# Shaping a minibinder against ribosomal protein uS7

The starting design was a helical minibinder of 78 residues, set against two helices and the adjoining loops of small ribosomal subunit protein uS7. All structures and binding effects described here were computed, and only experiments could confirm them.

Target sequence: MSDVTVRDPGLKRYICLKSMFLPHTEGRHEHKRFGKAEVPIVERLVNHLMKVGKNQGKKLMAMSIVKNAFEIIHLRTKQNPVQVLVEAIENAAPREETTRIAYGGIVYHQSVDVSPQRRVDLALRWITEGARLAAFGSPRSIEECLAEEIILAAEGNPRSYAISRKDEMERIAMASR

Starting binder: GRAERLYERVKELAREYARKMGDEETAERIIRLGRRLYRRYMEKGLRLLIKHIEEEPEMISVPLDFMERVLDEEEAAQ

Here is the predicted structure of the unmutated complex.
């Protein structure tokens, strides 16, 4: 059995490794939000890949994109694609960011820690953004671009959009100390 | 057409960026990338550029670097 591990203890409780066997379409969940930590991490990736809206076809398309990307990841790395995704999230998850603080009518930018829930959310957002940015100017499919982004992020490679965004956000936060 | 309108929006946003951020060099990069996208009628690329300028102008260097590299690599593959 290939068990997936989360090596960052600060993120472990916020990356759900449960299977995505039962899609949310079996129940009406439009008025009820699952805690993000309880949603399987693969389903969270699918949700970030989707555009805004409740179009069932869009979710099924995003699920197909992720499935195909995972097959590419497996073929290229010979690893469990979920493990590669977890490693990508851990590497792309920023630890610090800036926030605006108003004091005496003057706005200051101050460095703050990023909560674990937001760390995972930002990593997923930037992974899917990077895939879309790569696809606009390339003959490669979105599936290939997503697979490459995940692989590069799992390596900590600066060619990853998500790694670049994480590094820049942390650089700005450090400068704001 | 639509590409022209999008590129005019990019130029408008670049001028606003220069004024707001005080960084004319980055504003010129925005205009140059927008021109590359416009000449290839890449409406999706223009919309992505606009979105990133409007939503996160302080982080704009990262999508600029990335999109420039994507175009550069496509051209080299010819």
């Amino acid at each position: 059995m290939s068990d997936v591990t989360v090596r960052d203890p600060g993120l472990k409780r916020y990356i759900c490794l449960k299977s995505m066997f039962l899609p949310h379409t079996e129940g009406r969940h439009e008025h009820k939000r699952f805690g993000k930590a309880e949603v399987p991490i693969v389903e969270r990736l699918v949700n970030h890949l989707m555009k805004v809206g409740k179009n069932q076809g869009k979710k099924l398309m995003a699920m197909s994109i992720v499935k195909n990307a995972f097959e590419i990841i497996h073929l290229r790395t010979k690893q469990n694609p979920v493990q590669v995704l977890v490693e990508a999230i851990e590497n792309a998850a920023p630890r610090e960011e800036t926030t605006r603080i108003a004091y005496g009518g003057i706005v200051y930018h101050q460095s703050v820690d990023v909560s674990p829930q937001r760390r995972v959310d930002l990593a997923l957002r930037w992974i899917t953004e990077g895939a879309r940015l790569a696809a606009f100017g390339s003959p490669r499919s979105i599936e290939e671009c997503l697979a490459e982004e995940i692989i590069l992020a799992a390596e900590g490679n600066p060619r990853s959009y998500a790694i670049s965004r994480k590094d820049e956000m942390e650089r700005i936060a450090m400068a704001s100390r | 057409g639509r590409a022209e309108r999008l590129y005019e929006r990019v130029k408008e946003l670049a001028r606003e960026y220069a004024r707001k951020m005080g960084d004319e060099e980055t504003a010129e990069r925005i205009i140059r990338l927008g021109r590359r996208l416009y000449r290839r009628y890449m409406e999706k690329g223009l919309r992505l550029l606009i979105k990133h300028i409007e939503e996160e102008p302080e982080m704009i260097s990262v999508p600029l670097d990335f999109m420039e590299r994507v175009l550069d690599e496509e051209e080299a593959a010819q």

The binder's fourth helix supplied most of the interface. Its Val62, Pro63 and Phe66 gathered around target Tyr161, while Met67, Val70 and Leu71 met target Phe136, as did Leu37 and Leu48 from the second and third helices. Target Leu133 lay between these clusters. Binder Glu56 and Glu73 formed salt bridges with target Arg165 and Arg159, respectively.

Each round made one edit to the reference, meaning the best binder so far. An edit was carried forward only where stated.

## The Phe136 patch and the helix behind the interface

Round 1 tried Leu48Phe in the third helix, where leucine rested against target Leu133 and Phe136. The variant's predicted interaction lost strength against the reference. Phenylalanine kept only Leu133, and binder Leu37, His52 and Pro63 also lost contacts. The larger, rigid ring probably fitted poorly and disturbed the packing around it.

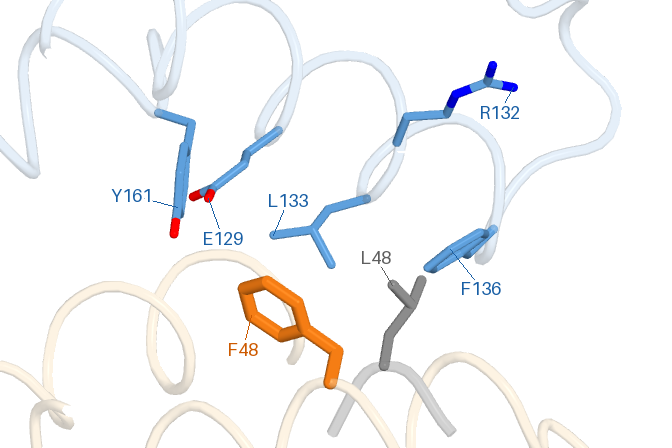
Leu48Phe near target Leu133 and Phe136, with the old side chain gray, the new one orange and target residues blue. In every panel, a dashed line is a polar contact in that particular model; the discussion ignores those that don't recur across predictions.

Round 2 made Val70Leu in the fourth helix, where valine touched target Phe136 and Gly137. Against the reference, it was predicted to lose heavily on binding. Leucine lay against target Ala134 instead, and neighboring binder Leu71 came away from target Phe136. Extra hydrophobic bulk apparently shifted how the helix sat on this loop.

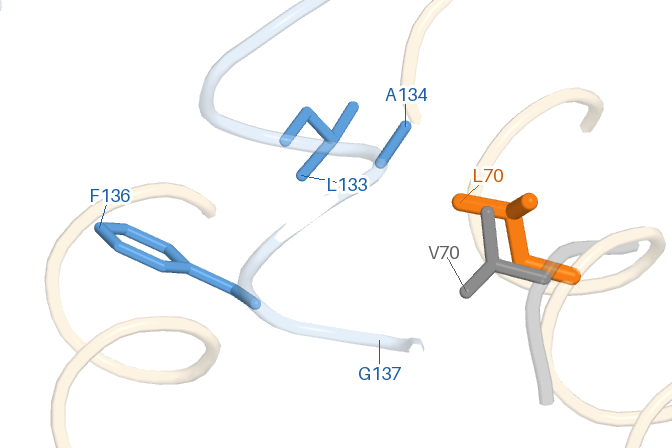
Val70Leu beside target Ala134, Phe136 and Gly137.

Round 3 introduced Tyr7Met in the first helix, at a residue with no lasting target contact. The computed estimate was that it greatly weakened binding. The complex could not be modelled reliably, so no contacts explained the result. Tyrosine may have supported the binder's own fold.

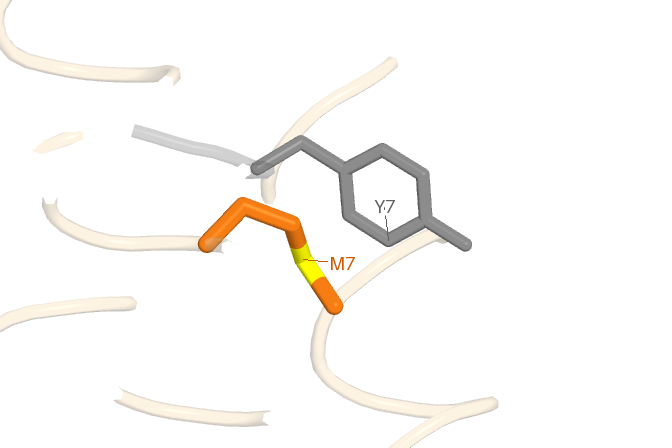
Tyr7Met, with no target residue near enough to be drawn.

## The binder's loops

Round 4 tested Glu56Tyr, replacing the loop glutamate that paired with target Arg165. Predicted binding to the target was much lower. Tyrosine leaned on Arg165 and hydrogen-bonded to target Arg125 and Glu129. These new bonds seemingly could not make up for the lost salt bridge.

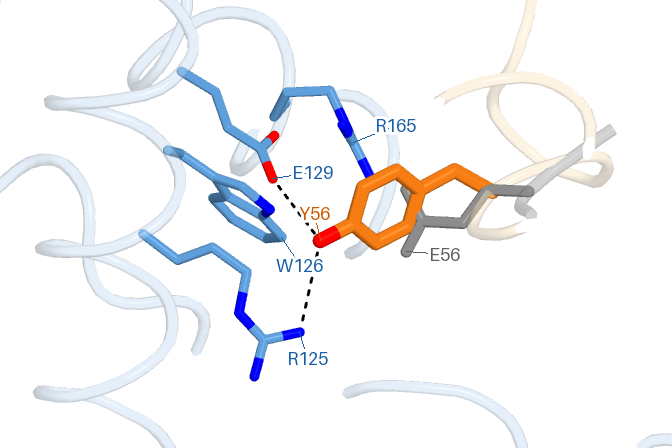
Glu56Tyr among target Arg125, Glu129 and Arg165.

Round 5 brought Met42Trp to a loop position that only grazed target Phe136 and Gly137. The predicted outcome was a large loss of affinity. Tryptophan found no stable contact, and although binder Tyr41 reached target Phe136, binder Leu37 and Met67 lost it. The bulky indole likely rearranged the cluster without contributing to it.

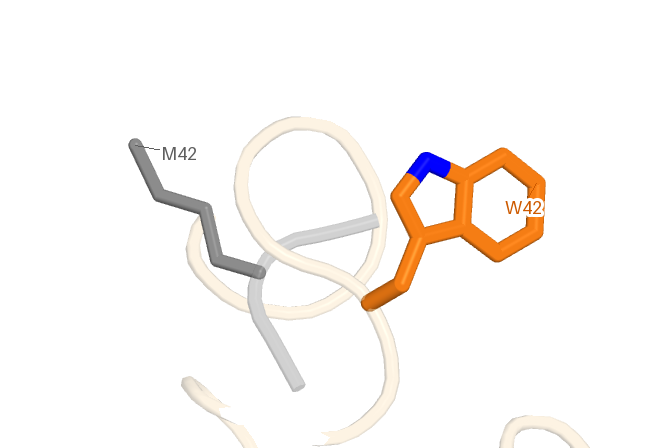
Met42Trp, with the old binder overlaid on the new pose and no target residue close enough to show.

Round 6 tried Met59Gln, where the loop methionine lay across target Arg165, Glu168 and Met169. The modelled interaction kept roughly the strength of the reference, which stayed unchanged. Glutamine traded that packing for a hydrogen bond to Arg165, suggesting that the two kinds of contact were worth about the same on this partly charged surface.

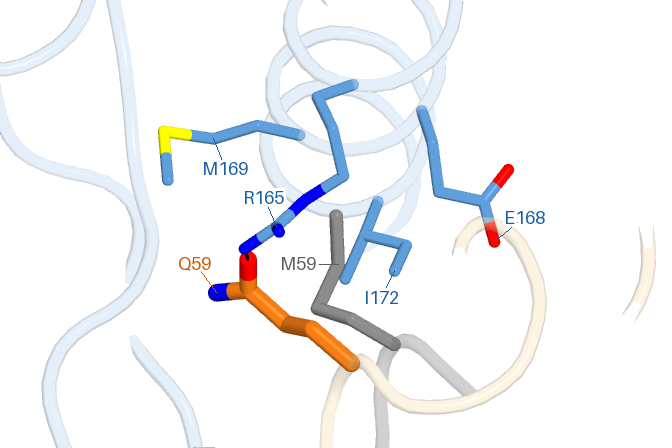
Met59Gln facing target Arg165, Glu168 and Met169.

## The fourth helix and the target's loops

Round 7 made Arg69Gln. The binder's arginine touched target Arg159 and hydrogen-bonded to its backbone, despite their like charges. The edit was expected to lose to the reference on binding. Glutamine held no persistent contact, so the backbone bond and packing probably mattered more than relief from repulsion.

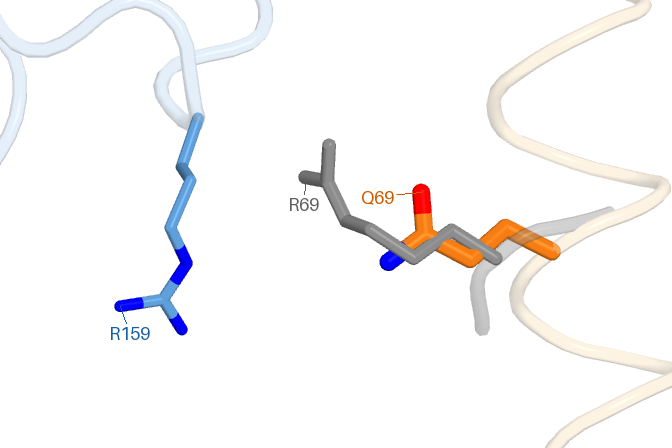
Arg69Gln next to target Arg159.

Round 8 introduced Val70Arg, replacing the valine against target Phe136 and Gly137. The computed estimate was that it strengthened binding, and the variant became the reference. Arginine hydrogen-bonded to the backbone of target Leu133, Ala134 and Phe136 while lying against the latter two. Binder Met42 gained contact with target Gly137, though binder Leu71 left Phe136. A target helix ends here, and such ends expose carbonyl oxygens, so the long, positive side chain plausibly acted as a cap.

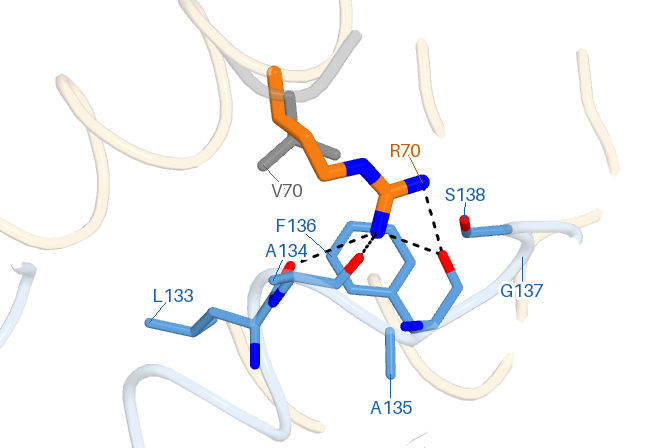
Val70Arg alongside target Leu133, Ala134, Phe136 and Gly137.

Round 9 tested Arg70Tyr, exchanging the arginine bonded to that helix end for an aromatic residue. Predicted binding was far lower, and no dependable bound arrangement emerged. There were no contacts to interpret, but a stiff ring with a single hydroxyl would be unlikely to reproduce the cap.

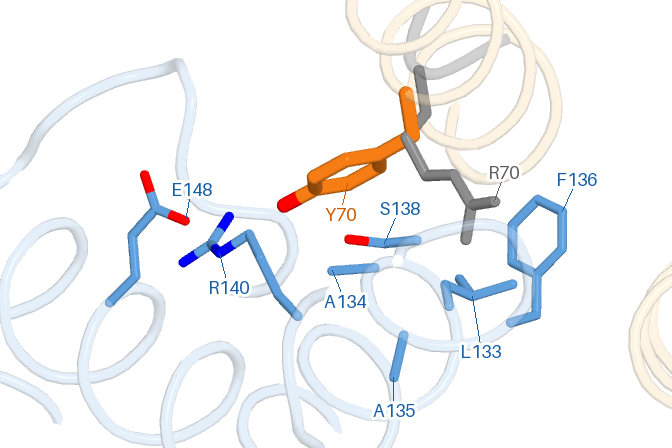
Arg70Tyr near target Leu133, Ala134, Phe136 and Ser138.

Round 10 replaced the same backbone-bonding arginine through Arg70Gln. The prediction was a large loss of affinity. Glutamine touched target Phe136 but made none of the backbone bonds. Being polar was apparently insufficient without arginine's reach, charge and multiple hydrogen-bond donors.

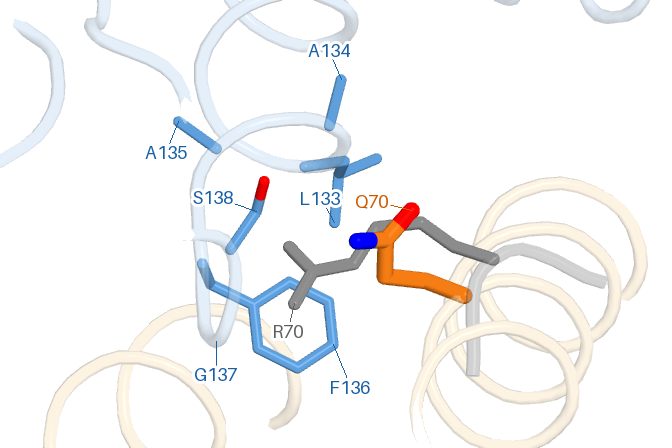
Arg70Gln beside target Leu133, Ala134 and Phe136.

## Around Tyr161, Arg165 and Glu168

Round 11 applied Glu56Tyr again, now with Arg70 in the binder and the glutamate still paired with target Arg165. The predicted interaction was much weaker than the reference's. Tyrosine rested on Arg165 and hydrogen-bonded to target Arg125, while binder Glu55 came near the like-charged target Glu129. The repeated result suggested that the salt bridge mattered in both backgrounds.

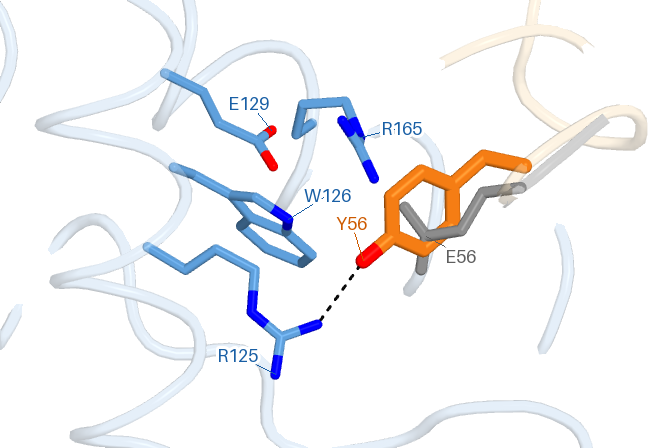
Glu56Tyr in the Arg70 binder, near target Arg125, Glu129 and Arg165.

Round 12 made Pro63Ile early in the fourth helix, where proline sat against target Tyr161. It was predicted to lose to the reference by a wide margin. The binder could not be placed with confidence, leaving the cause uncertain. Proline's compact ring may have both shaped the start of the helix and fitted the aromatic surface.

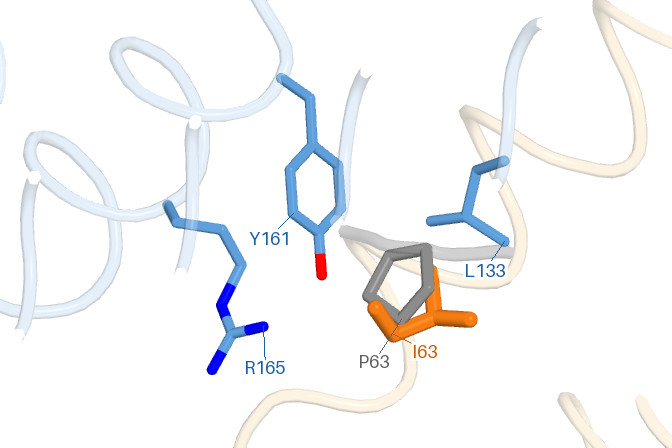
Pro63Ile among target Leu133, Tyr161 and Arg165.

Round 13 tried Ser61Arg, also early in the fourth helix, where serine only brushed target Glu168. The edit was estimated to strengthen binding, and it joined Arg70 in the reference. Arginine made no consistent target contact, so the contacts did not explain the gain. Longer-range attraction to Glu168 or a more stable helix might have contributed.

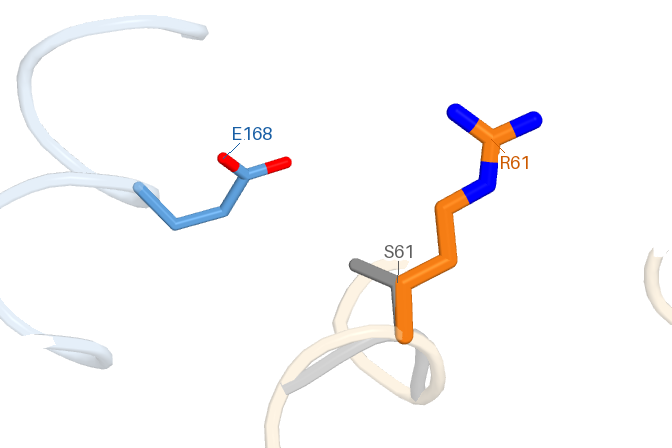
Ser61Arg near target Glu168.

Round 14 introduced Glu58Met at a loop residue in marginal contact with target Ile172. Modelled binding to the target was lower. Methionine reached target His109, a new contact that did not account for the decline. Losing a charged, water-friendly residue at the rim may have cost more than the packing returned.

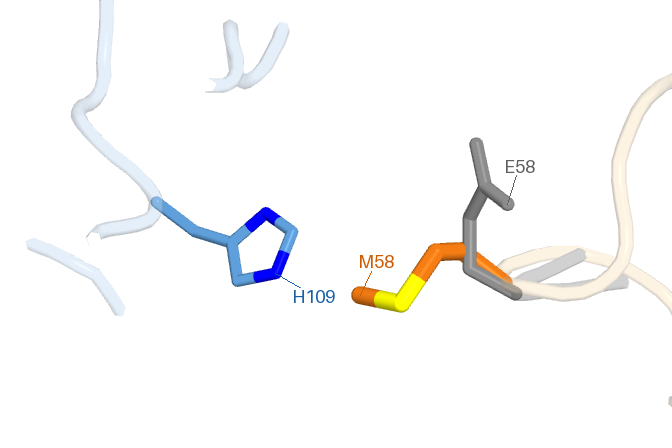
Glu58Met beside target His109.

## Around Phe136, Gly137 and Arg159

Round 15 tested Glu74Gln in the fourth helix, where the reference's glutamate had no sustained target contact. The predicted outcome was a steep drop in affinity. Glutamine hydrogen-bonded to the backbone of target Gly137. Meanwhile, binder Arg70 gained a bond to target Ser138 but lost those to the backbone of Leu133 and Phe136. The edit probably did its harm by displacing the cap one helical turn away.

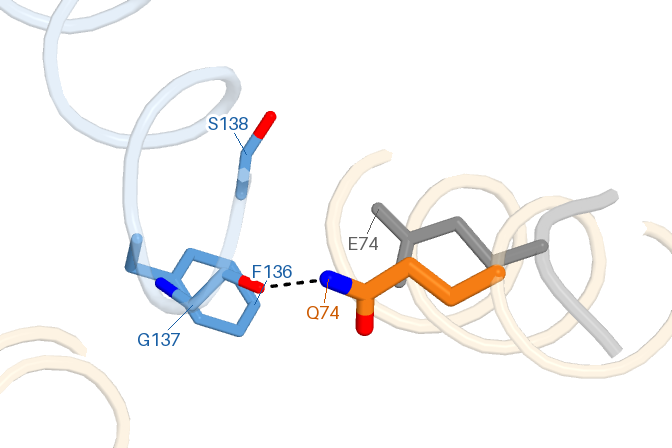
Glu74Gln near target Phe136, Gly137 and Ser138.

Round 16 made Leu48Val, at a leucine that by then touched target Arg132, Leu133 and Phe136. The computed interaction lost a great deal of strength against the reference. Valine retained only Leu133, and binder Pro63 parted from target Tyr161. Although still hydrophobic, valine was likely too short to span the patch.

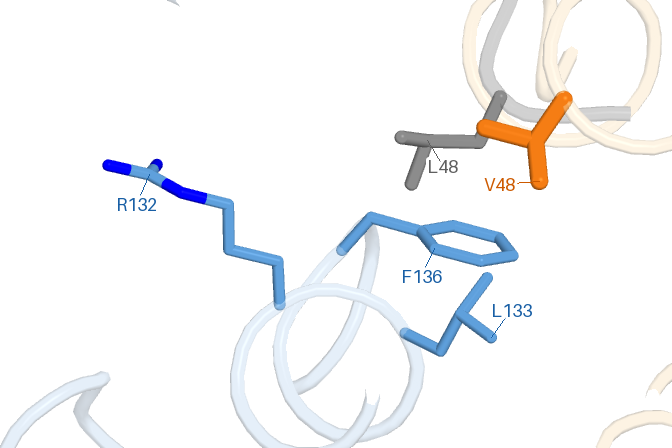
Leu48Val facing target Arg132, Leu133 and Phe136.

Round 17 tried Arg69Asp, reversing the charge of the residue bonded to the backbone of target Arg159. It was expected to fall far behind the reference on binding. Aspartate formed no salt bridge or other steady contact. Binder Phe66 moved from target Leu133 and Ala134 to Arg159 and Ser160, and binder Glu58 paired with target Arg100. The short acid could not donate the backbone hydrogen bond, and the interface appeared to slip.

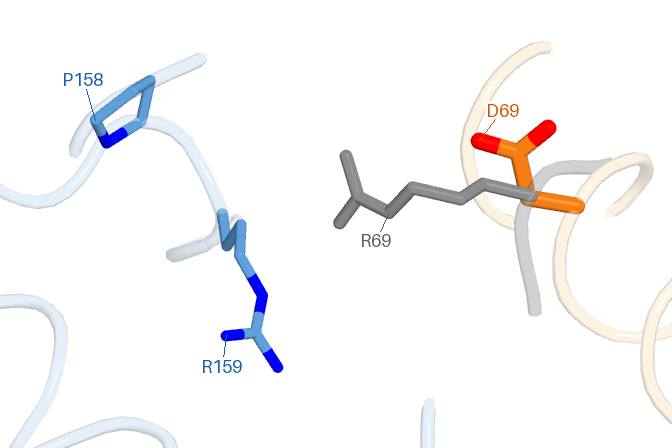
Arg69Asp beside target Pro158 and Arg159.

Round 18 introduced Leu48Asp, replacing the leucine against target Arg132, Leu133 and Phe136. The estimate was that binding weakened sharply. Aspartate scarcely reached Leu133, and binder Tyr41 and Lys44 took over contact with target Phe136 from binder Leu37 and Met42. A short, charged side chain probably suited this oily patch poorly, even with target Arg132 nearby.

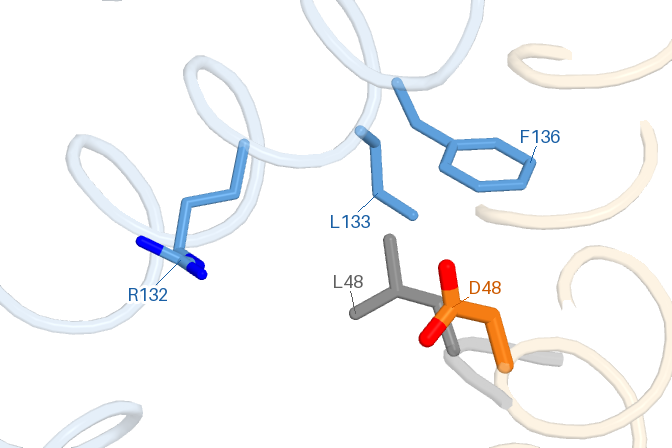
Leu48Asp near target Arg132, Leu133 and Phe136.

## The whole interface

The best design carried Val70Arg and Ser61Arg. Its interface was modelled with confidence, and its predicted binding was far better than that of the starting design.

Final binder: GRAERLYERVKELAREYARKMGDEETAERIIRLGRRLYRRYMEKGLRLLIKHIEEEPEMIRVPLDFMERRLDEEEAAQ

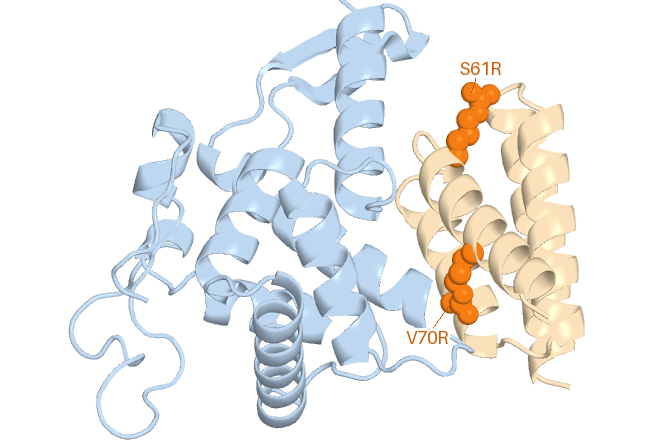
The final complex, with the target pale blue, the binder pale orange and the side chains changed by Ser61Arg and Val70Arg as orange spheres.

The predictions favored a closely fitted hydrophobic center over target Leu133, Phe136 and Tyr161. Binder position 48 did best with leucine, since larger, smaller and charged replacements all lost Phe136. Pro63, Met42 and the more distant Tyr7 were each preferred to the one alternative tried. Binder Leu37, Val62, Phe66 and Met67 also lined this center but were never varied.

Around the center, the predictions favored arginine at binder positions 69 and 70 to hydrogen-bond to the target's backbone, and glutamate at 56 to pair with target Arg165. Arginine at binder position 61 helped for unclear reasons, 59 accepted methionine or glutamine, and 58 and 74 did better as glutamate. The changes to avoid were added hydrophobic bulk around target Phe136, charge reversal based on proximity alone, and new hydrogen bonds gained at the expense of the salt bridge or the helix cap.